Substitutions in a minibinder against RuvC

The target is the crossover junction endodeoxyribonuclease RuvC from Desulfarculaceae.

Target sequence: MLGLDPGSHHTGYAVVEPGSRPNDFRLLAAGTIHAPAKKPLNTRLLAIFEKLTQIIGRTSPVEMAVEGIFTYKNARTALILGHARGVALLASSLSGLEVFEYTPTSVKKALVGNGRATKEQVRAMTIQILGKPLDLGLDATDALALAITHLNTRKINAMLERCK

Starting binder sequence: HEERLSDLYQIIEVNGRRYSALLWLVEDENGEVTIKLFAYDEDGNLVKEKVITPEDVGFRYDPEDGNVDELAERADERFLELFRELLQ

Predicted complex (target, then binder):
Amino acid sequence: MLGLDPGSHHTGYAVVEPGSRPNDFRLLAAGTIHAPAKKPLNTRLLAIFEKLTQIIGRTSPVEMAVEGIFTYKNARTALILGHARGVALLASSLSGLEVFEYTPTSVKKALVGNGRATKEQVRAMTIQILGKPLDLGLDATDALALAITHLNTRKINAMLERCK
Amino acid sequence: HEERLSDLYQIIEVNGRRYSALLWLVEDENGEVTIKLFAYDEDGNLVKEKVITPEDVGFRYDPEDGNVDELAERADERFLELFRELLQ
Repeated sequence: MLGLDPGSHHTGYAVVEPGSRPNDFRLLAAGTIHAPAKKPLNTRLLAIFEKLTQIIGRTSPVEMAVEGIFTYKNARTALILGHARGVALLASSLSGLEVFEYTPTSVKKALVGNGRATKEQVRAMTIQILGKPLDLGLDATDALALAITHLNTRKINAMLERCK
Repeated sequence: HEERLSDLYQIIEVNGRRYSALLWLVEDENGEVTIKLFAYDEDGNLVKEKVITPEDVGFRYDPEDGNVDELAERADERFLELFRELLQ
């Protein structure tokens, strides 16, 4: 299961192997894809695509959780992030991943129980859920939060389906 | 004291054993950048660590022109080699 937080310069990723209980998983890989800021956009997008393809090939995920489209303060920022996200969707499709999208509000609600939680509260809860003495960077932690959100949402939806 | 500029994490296998491999790029108070390697066993115990330089991965880091993104990419390219050597 691959969590991805796309960005034009830095794209966070985390790959987890799911367990049987909520928040029961093993972290297989995590980090930041670095697309040099001084390179043209097409070169940065190629770097993201190639690195993401490498990560998928090494860890063999079958699902991807990505941050969904939402309103940004300006249209230029939204377009730049849309390009990076589009490249990630292409890489996942070529590798056969099923893609799931989550908003920042849904991640906050799923991990903290409050859709108005701060990013710092989400990150703190993500590290607590990881439970290992691993000190991950911010981009990787944000991507892990997406992955955990999907794992928890998937299990909750399965339980609700059975109760209806 | 030190500022973390980037990190990479990957589960690796060396000699039939699994390790959690963590790599940091750090900058000290003088602007010097180093690469720290940490290897943890399956129980979460730190079993190996090492500090290396950008030159050890074939990269000339210039604090005035430094591009952390380029150094991070070079460290990523050498990641498995570095940890296999560390754990040998």

All structures and binding outcomes here are computed predictions, and none has been tested by experiment.

1. The first round combines Y40L and L80W. Y40, on the binder's third strand, rests against target L134, while L80, on its helix, makes no lasting contact. Predicted binding is worse than that of the starting design, which remains the template. The variant cannot be placed reliably on the target. Leucine may be too short to replace the tyrosine ring, or tryptophan too bulky for the helix.

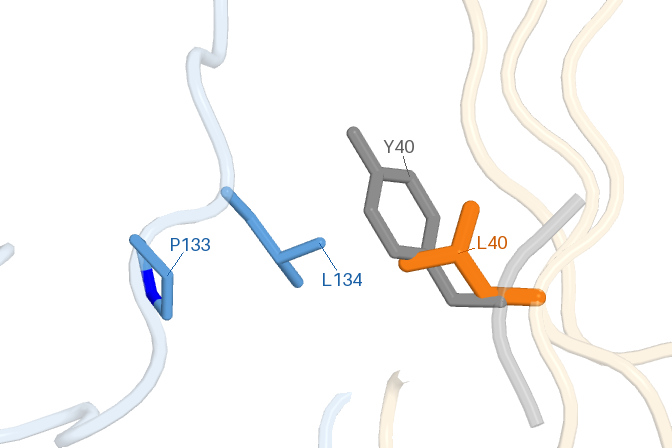
Y40L beside target P133 and L134, with the old side chain in gray, the new one in orange and target residues in blue. The close-ups each come from a single predicted structure, whose polar contacts are dashed; a bond that most other predictions lack is treated as absent in the text.

2. Y40F is paired with D69L. Y40 covers target L134, and D69, on the helix, lies against target H34 and hydrogen-bonds to it and to target H10. The variant is predicted to associate less readily than the template, and its position is uncertain. Both substitutions remove polar groups, and leucine cannot hydrogen-bond to the histidines, but the two effects cannot be separated.

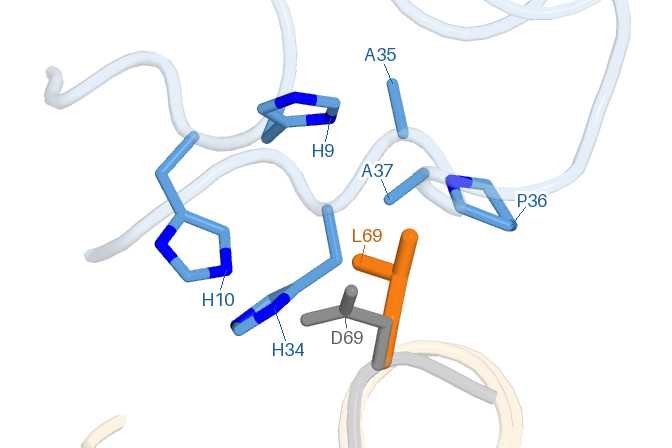
D69L overlaid on the template's pose, near target H10, H34, A35 and P36.

3. S6N and D69N alter two hydrogen-bond partners of target H34, one on the binder's first strand and one on its helix. They leave the modelled hold on the target about as it was, and neither is kept. N6 only grazes target T32, while N69 still lies against target H34 without the hydrogen bonds. Those bonds therefore seem dispensable, at least while the histidine stays covered.

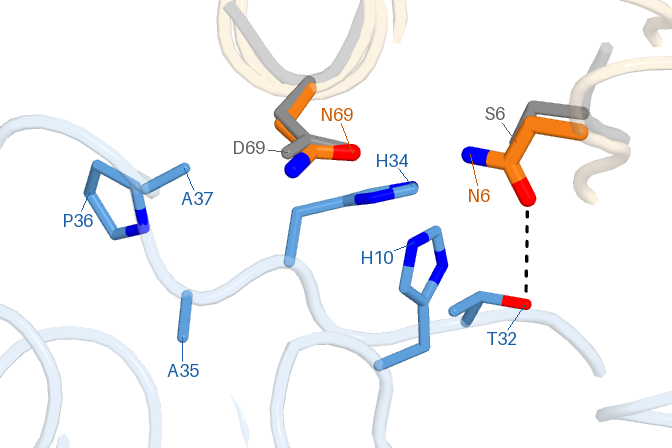
S6N and D69N near target H10, T32 and H34.

4. L80F enlarges a helix residue that has no steady contact with the target. With this substitution, predicted binding stays roughly flat and the template stands. F80 also fails to engage the target, which probably explains the indifference. A salt bridge appears elsewhere, between binder D65 and target K38, without evident benefit.

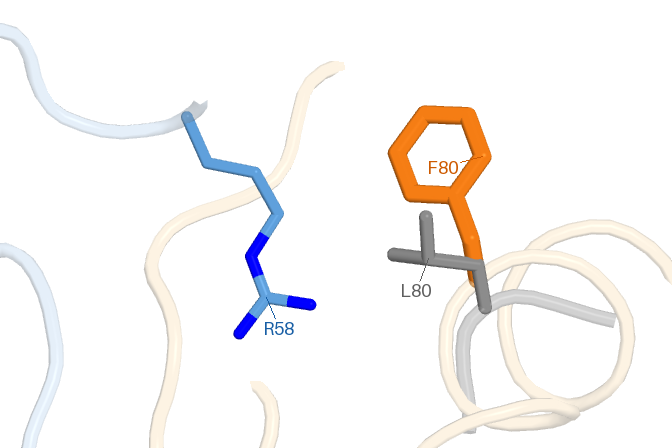
L80F with target R58.

5. R4V comes with L22F. R4, on the first strand, lies along target D135, forming a salt bridge with its side chain and a hydrogen bond with its backbone; L22, on the second strand, just brushes the same residue. Computed binding is worse than the template's, and no dependable complex emerges. Valine has neither the charge nor the reach of arginine, a plausible cause, although F22 may contribute.

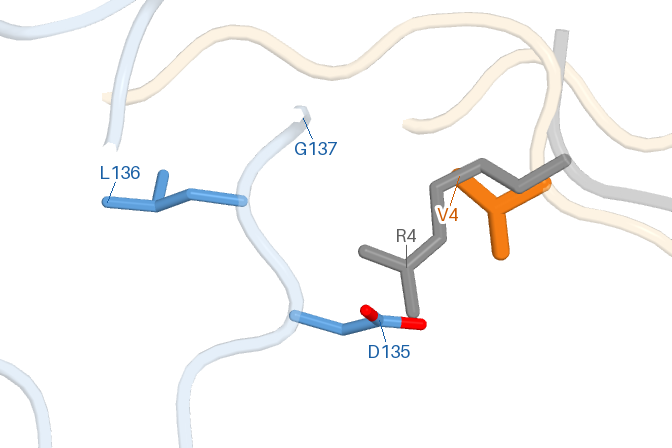
R4V near target D135, L136 and G137.

6. R18H is combined with Y40L. R18, on the second strand, sits near the like charge of target R26, and Y40 leans on target L134. The variant is expected to associate less readily than the template, and its placement is unresolved. Any relief of repulsion by histidine is evidently not enough. Y40L has now appeared in two weaker variants, which casts suspicion on it without isolating it.

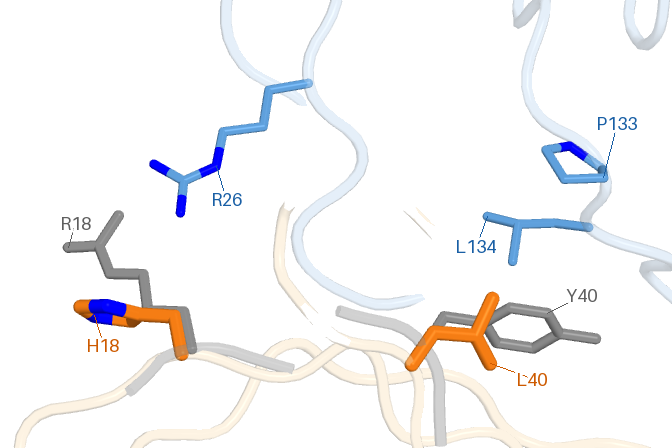
R18H and Y40L with target R26, P133 and L134.

7. Y9W accompanies N67V, a change at a helix position with no regular target contact. Y9, on the first strand, nestles among target L27 to A30, L134 and L136, hydrogen-bonds to the backbone of target L27, and pairs backbone to backbone with target A30. The substitutions loosen the predicted hold, leaving no trustworthy pose. Tryptophan may be too large for this hydrophobic site, though an effect of V67 cannot be excluded.

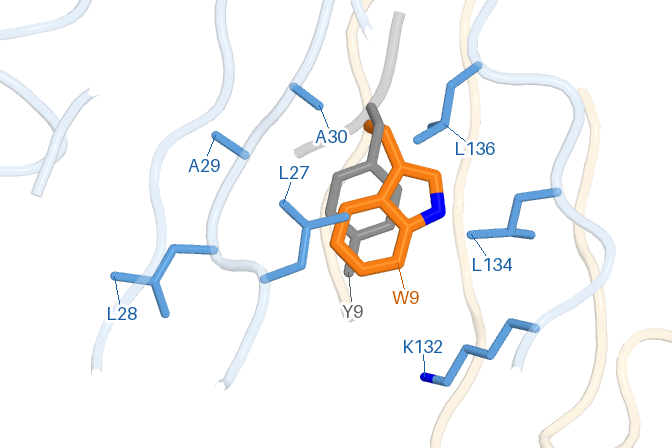
Y9W among target L27 to A30, L134 and L136.

8. Y9L and I11Q both alter the first strand. Y9 fills the site just described, while I11 lies over target R26, L27 and L28 and pairs with the backbone of target L28. When both are applied, predicted binding stays about level, and the template is retained. L9 still meets target L27, L134 and L136, and both backbone pairings survive. Q11 takes over the hydrogen bond to target L27, and binder D7 gains a backbone pairing with target T32, which may offset the smaller side chain at position 9.

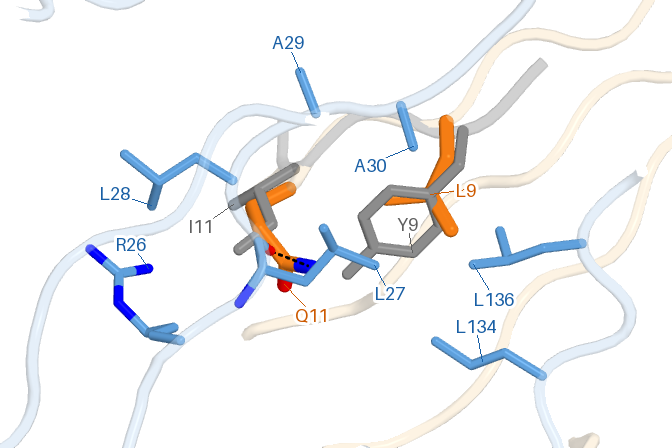
Y9L and I11Q along target R26 to A30, with L134 and L136.

9. L80I places a branched isomer at the helix position that lacks a steady partner. Predicted binding is on par with that of the template, which stays. I80 makes no lasting contact either, although binder E73 gains a salt bridge with target K51. As in round 4, position 80 appears to lie outside the working interface.

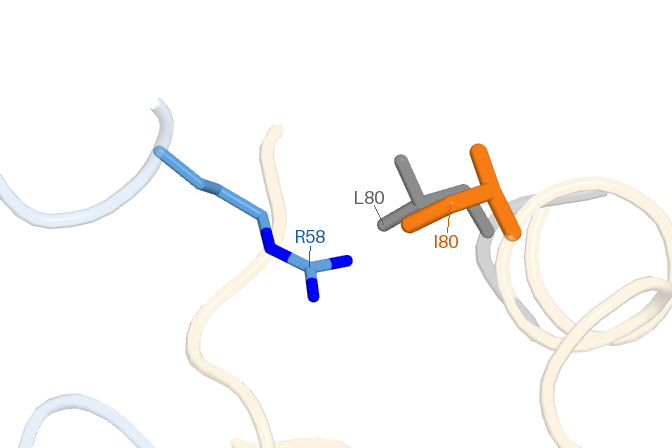
L80I with target R58.

10. R4Y and Y40R replace the binder's partners for target D135 and L134, respectively. The variant is modelled as associating less readily than the template and has no well-defined position. Tyrosine cannot form the salt bridge, and arginine brings a charge next to a hydrophobic leucine, so either could be responsible.

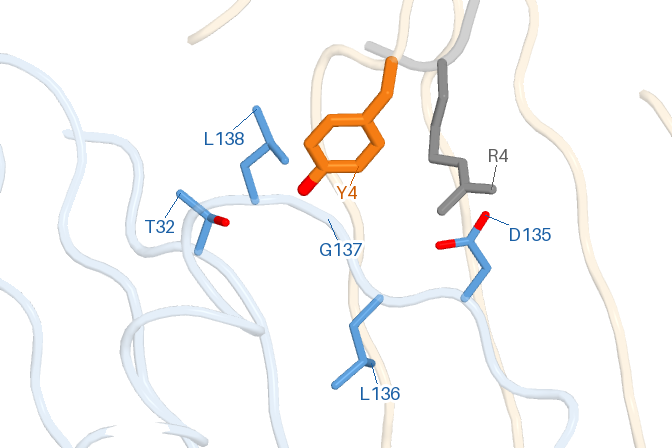
R4Y near target T32 and D135 to L138.

11. I11L is paired with V68L. I11 spans target R26 to L28, whereas V68, on the helix, has no consistent contact. The pair tightens the predicted hold, and this variant becomes the template. L11 keeps its contacts with target R26 and L28, including the backbone pairing, but leaves target L27; L68 has no steady partner in this model. The contacts do not explain the gain, and neither substitution can be credited alone.

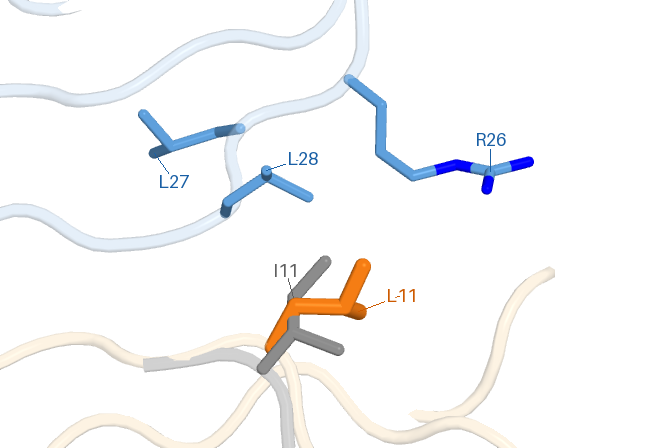
I11L beside target R26, L27 and L28.

12. R4Y is now made alone, replacing the arginine that bridges to target D135. Predicted binding goes down, and the template is unchanged. Y4 turns to target G137, touching it and hydrogen-bonding to its backbone, while binder D69 loses a bond to the backbone of target A37. The new contact apparently cannot replace the charge pair, a reading consistent with rounds 5 and 10.

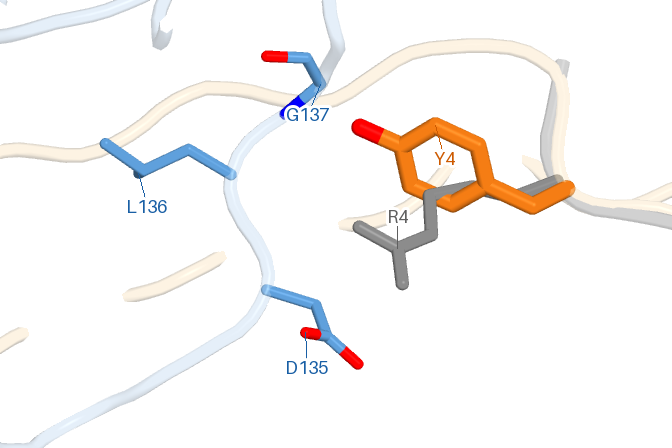
R4Y near target D135, L136 and G137.

13. D7E and E73D lengthen one acidic side chain and shorten another. D7, on the first strand, hydrogen-bonds to the backbone of target G137; E73, on the helix, has no stable partner in the template. Computed binding is better than the template's, and both are carried forward. E7 lies against target L136 and G137, and D73 forms a salt bridge with target K51. Binder S6 settles against target H34 and binder E64 bonds through its backbone to target K38, while binder D69 and A72 lose some contacts around target H34. Either substitution, or the wider rearrangement, could supply the gain.

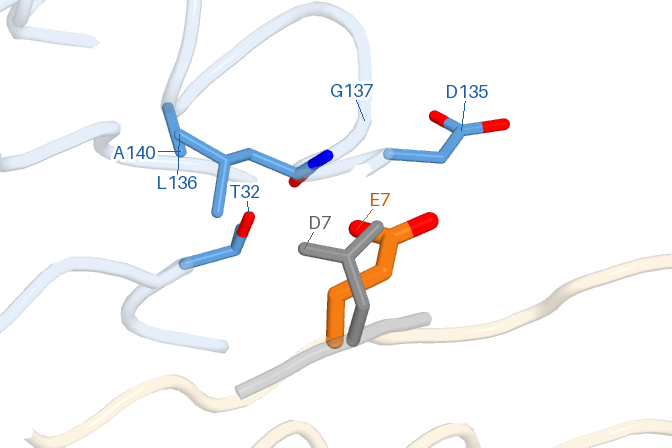
D7E near target T32, D135, L136, G137 and A140.

14. L11F is combined with D76N. L11 covers target R26 and L28, and D76, on the helix, forms salt bridges with target K51 and R58. The variant is predicted to associate less readily than the template and is set aside. F11 preserves the leucine's contacts, but N76 only skims target R58, and the bond from binder E64 to target K38 disappears. Loss of the negative charge is the likelier cause, though it is not isolated.

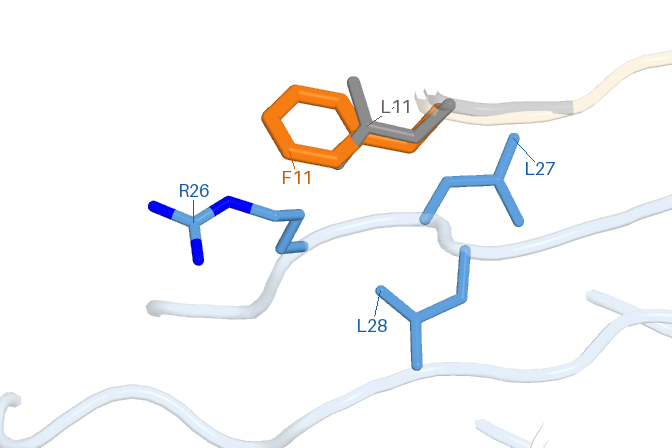
L11F beside target R26, L27 and L28.

15. L22H changes a second-strand residue that only lightly meets target D135 and L136. It leaves the modelled hold tighter, and the variant becomes the template. H22 rests against target L136, and binder E7 gains a hydrogen bond to the backbone of target G137. Binder Y9, S20 and W24 each give up a contact with target L134 to L136. The compact, polar ring may fit this loop better than leucine, and here the gain belongs to a single substitution.

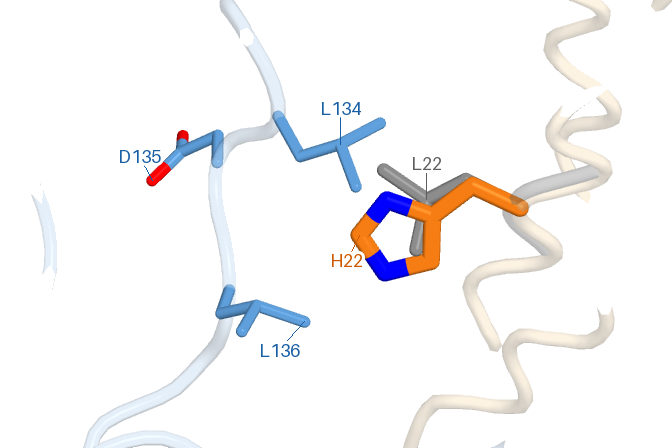
L22H beside target L134, D135 and L136.

16. S6Q comes with R18W. S6 touches and hydrogen-bonds to target H34, while R18 remains near the like charge of target R26. With both applied, predicted binding falls sharply, and neither is kept. Q6 retains the serine's contacts and W18 scarcely reaches target R26, yet binder H22, Y40 and L68 lose their contacts with target L136, L134 and H34, respectively. The larger side chains may shift the whole binder, outweighing any relief of repulsion.

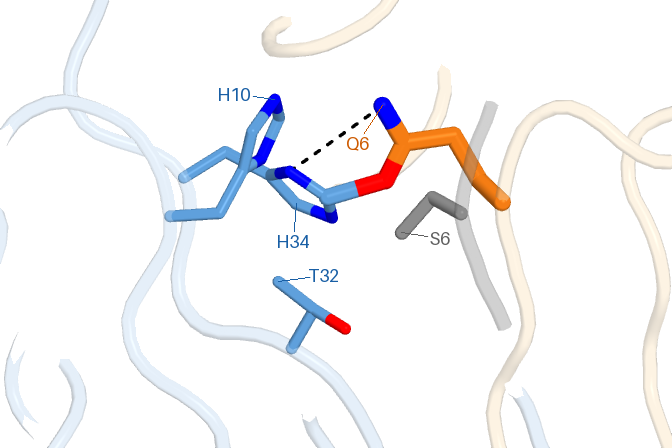
S6Q near target H10, T32 and H34.

17. N15D is paired with H22V. N15 lies in a binder loop with no persistent target contact, and H22 rests on target L136. Predicted binding is far worse than that of the template, which stands. D15 remains unengaged, V22 only grazes target L134, and binder L68 parts from target H34. Valine is probably too short to reach target L136, in keeping with round 15, although the added charge at position 15 may also matter.

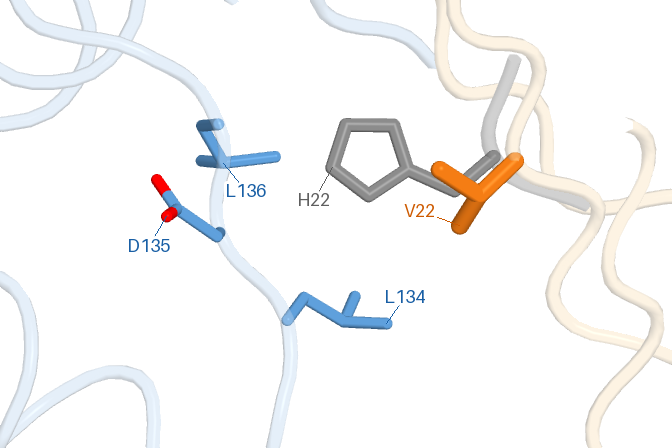
H22V beside target L134, D135 and L136.

18. L5Y and Q10D both fall on the first strand. L5 hydrogen-bonds through its backbone to target H34, and Q10 makes slight contact with target L28, A29 and R58. The pair leaves the predicted hold much looser, with no credible pose, and is not adopted. Aspartate might seem to suit the nearby arginine, but it is a poor strand former and could disturb the backbone pairing on either side; the bulk of Y5 is another possible cause.

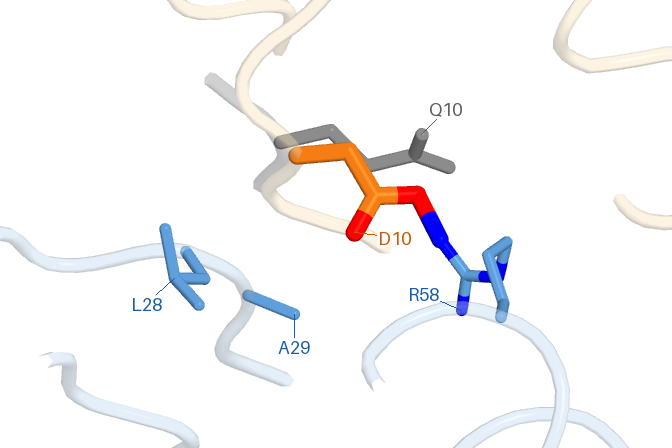
Q10D near target L28, A29 and R58.

The best design overall is the template from round 15, which carries D7E, I11L, L22H, V68L and E73D. Its interface is modelled with confidence, and its predicted binding is far better than that of the starting design.

Final binder sequence: HEERLSELYQLIEVNGRRYSAHLWLVEDENGEVTIKLFAYDEDGNLVKEKVITPEDVGFRYDPEDGNLDELADRADERFLELFRELLQ

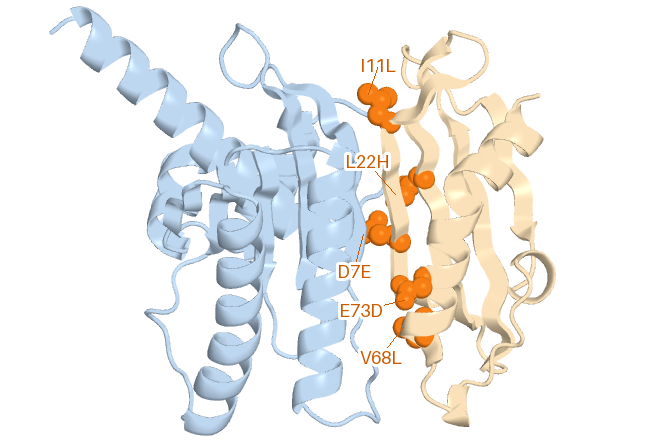
The whole final complex, with the target in pale blue, the binder in pale orange and side chains that differ from the start as orange spheres.

The predictions favor a binder whose first strand pairs with the target backbone at L28 and A30, through binder positions 11 and 9. Position 9 suits tyrosine, or leucine when accompanied by Q11, and position 11 carries leucine in the best design. Along the target loop from K132 to G137, they favor arginine at binder position 4 for target D135 and histidine at 22 for target L136, the two preferences supported by single substitutions. Glutamate at 7, W24 and Y40 complete the binder's cover of this loop. Target H34 is enclosed by binder S6, L68 and D69, where close contact seems to matter more than particular hydrogen bonds, and target K51 and R58 are best met by acidic residues at binder positions 73 and 76.

The predictions argue most directly against giving up R4. With less certainty, because the changes came in pairs, they also disfavor replacing Y40, neutralizing D76, and placing tryptophan at 9, valine at 22, leucine at 69 or aspartate at 10, as well as bulkier residues at 5, 6 and 18. Neither attempt to remove the like charge at binder position 18 improves the modelled binding, and position 80 offers no predicted gain.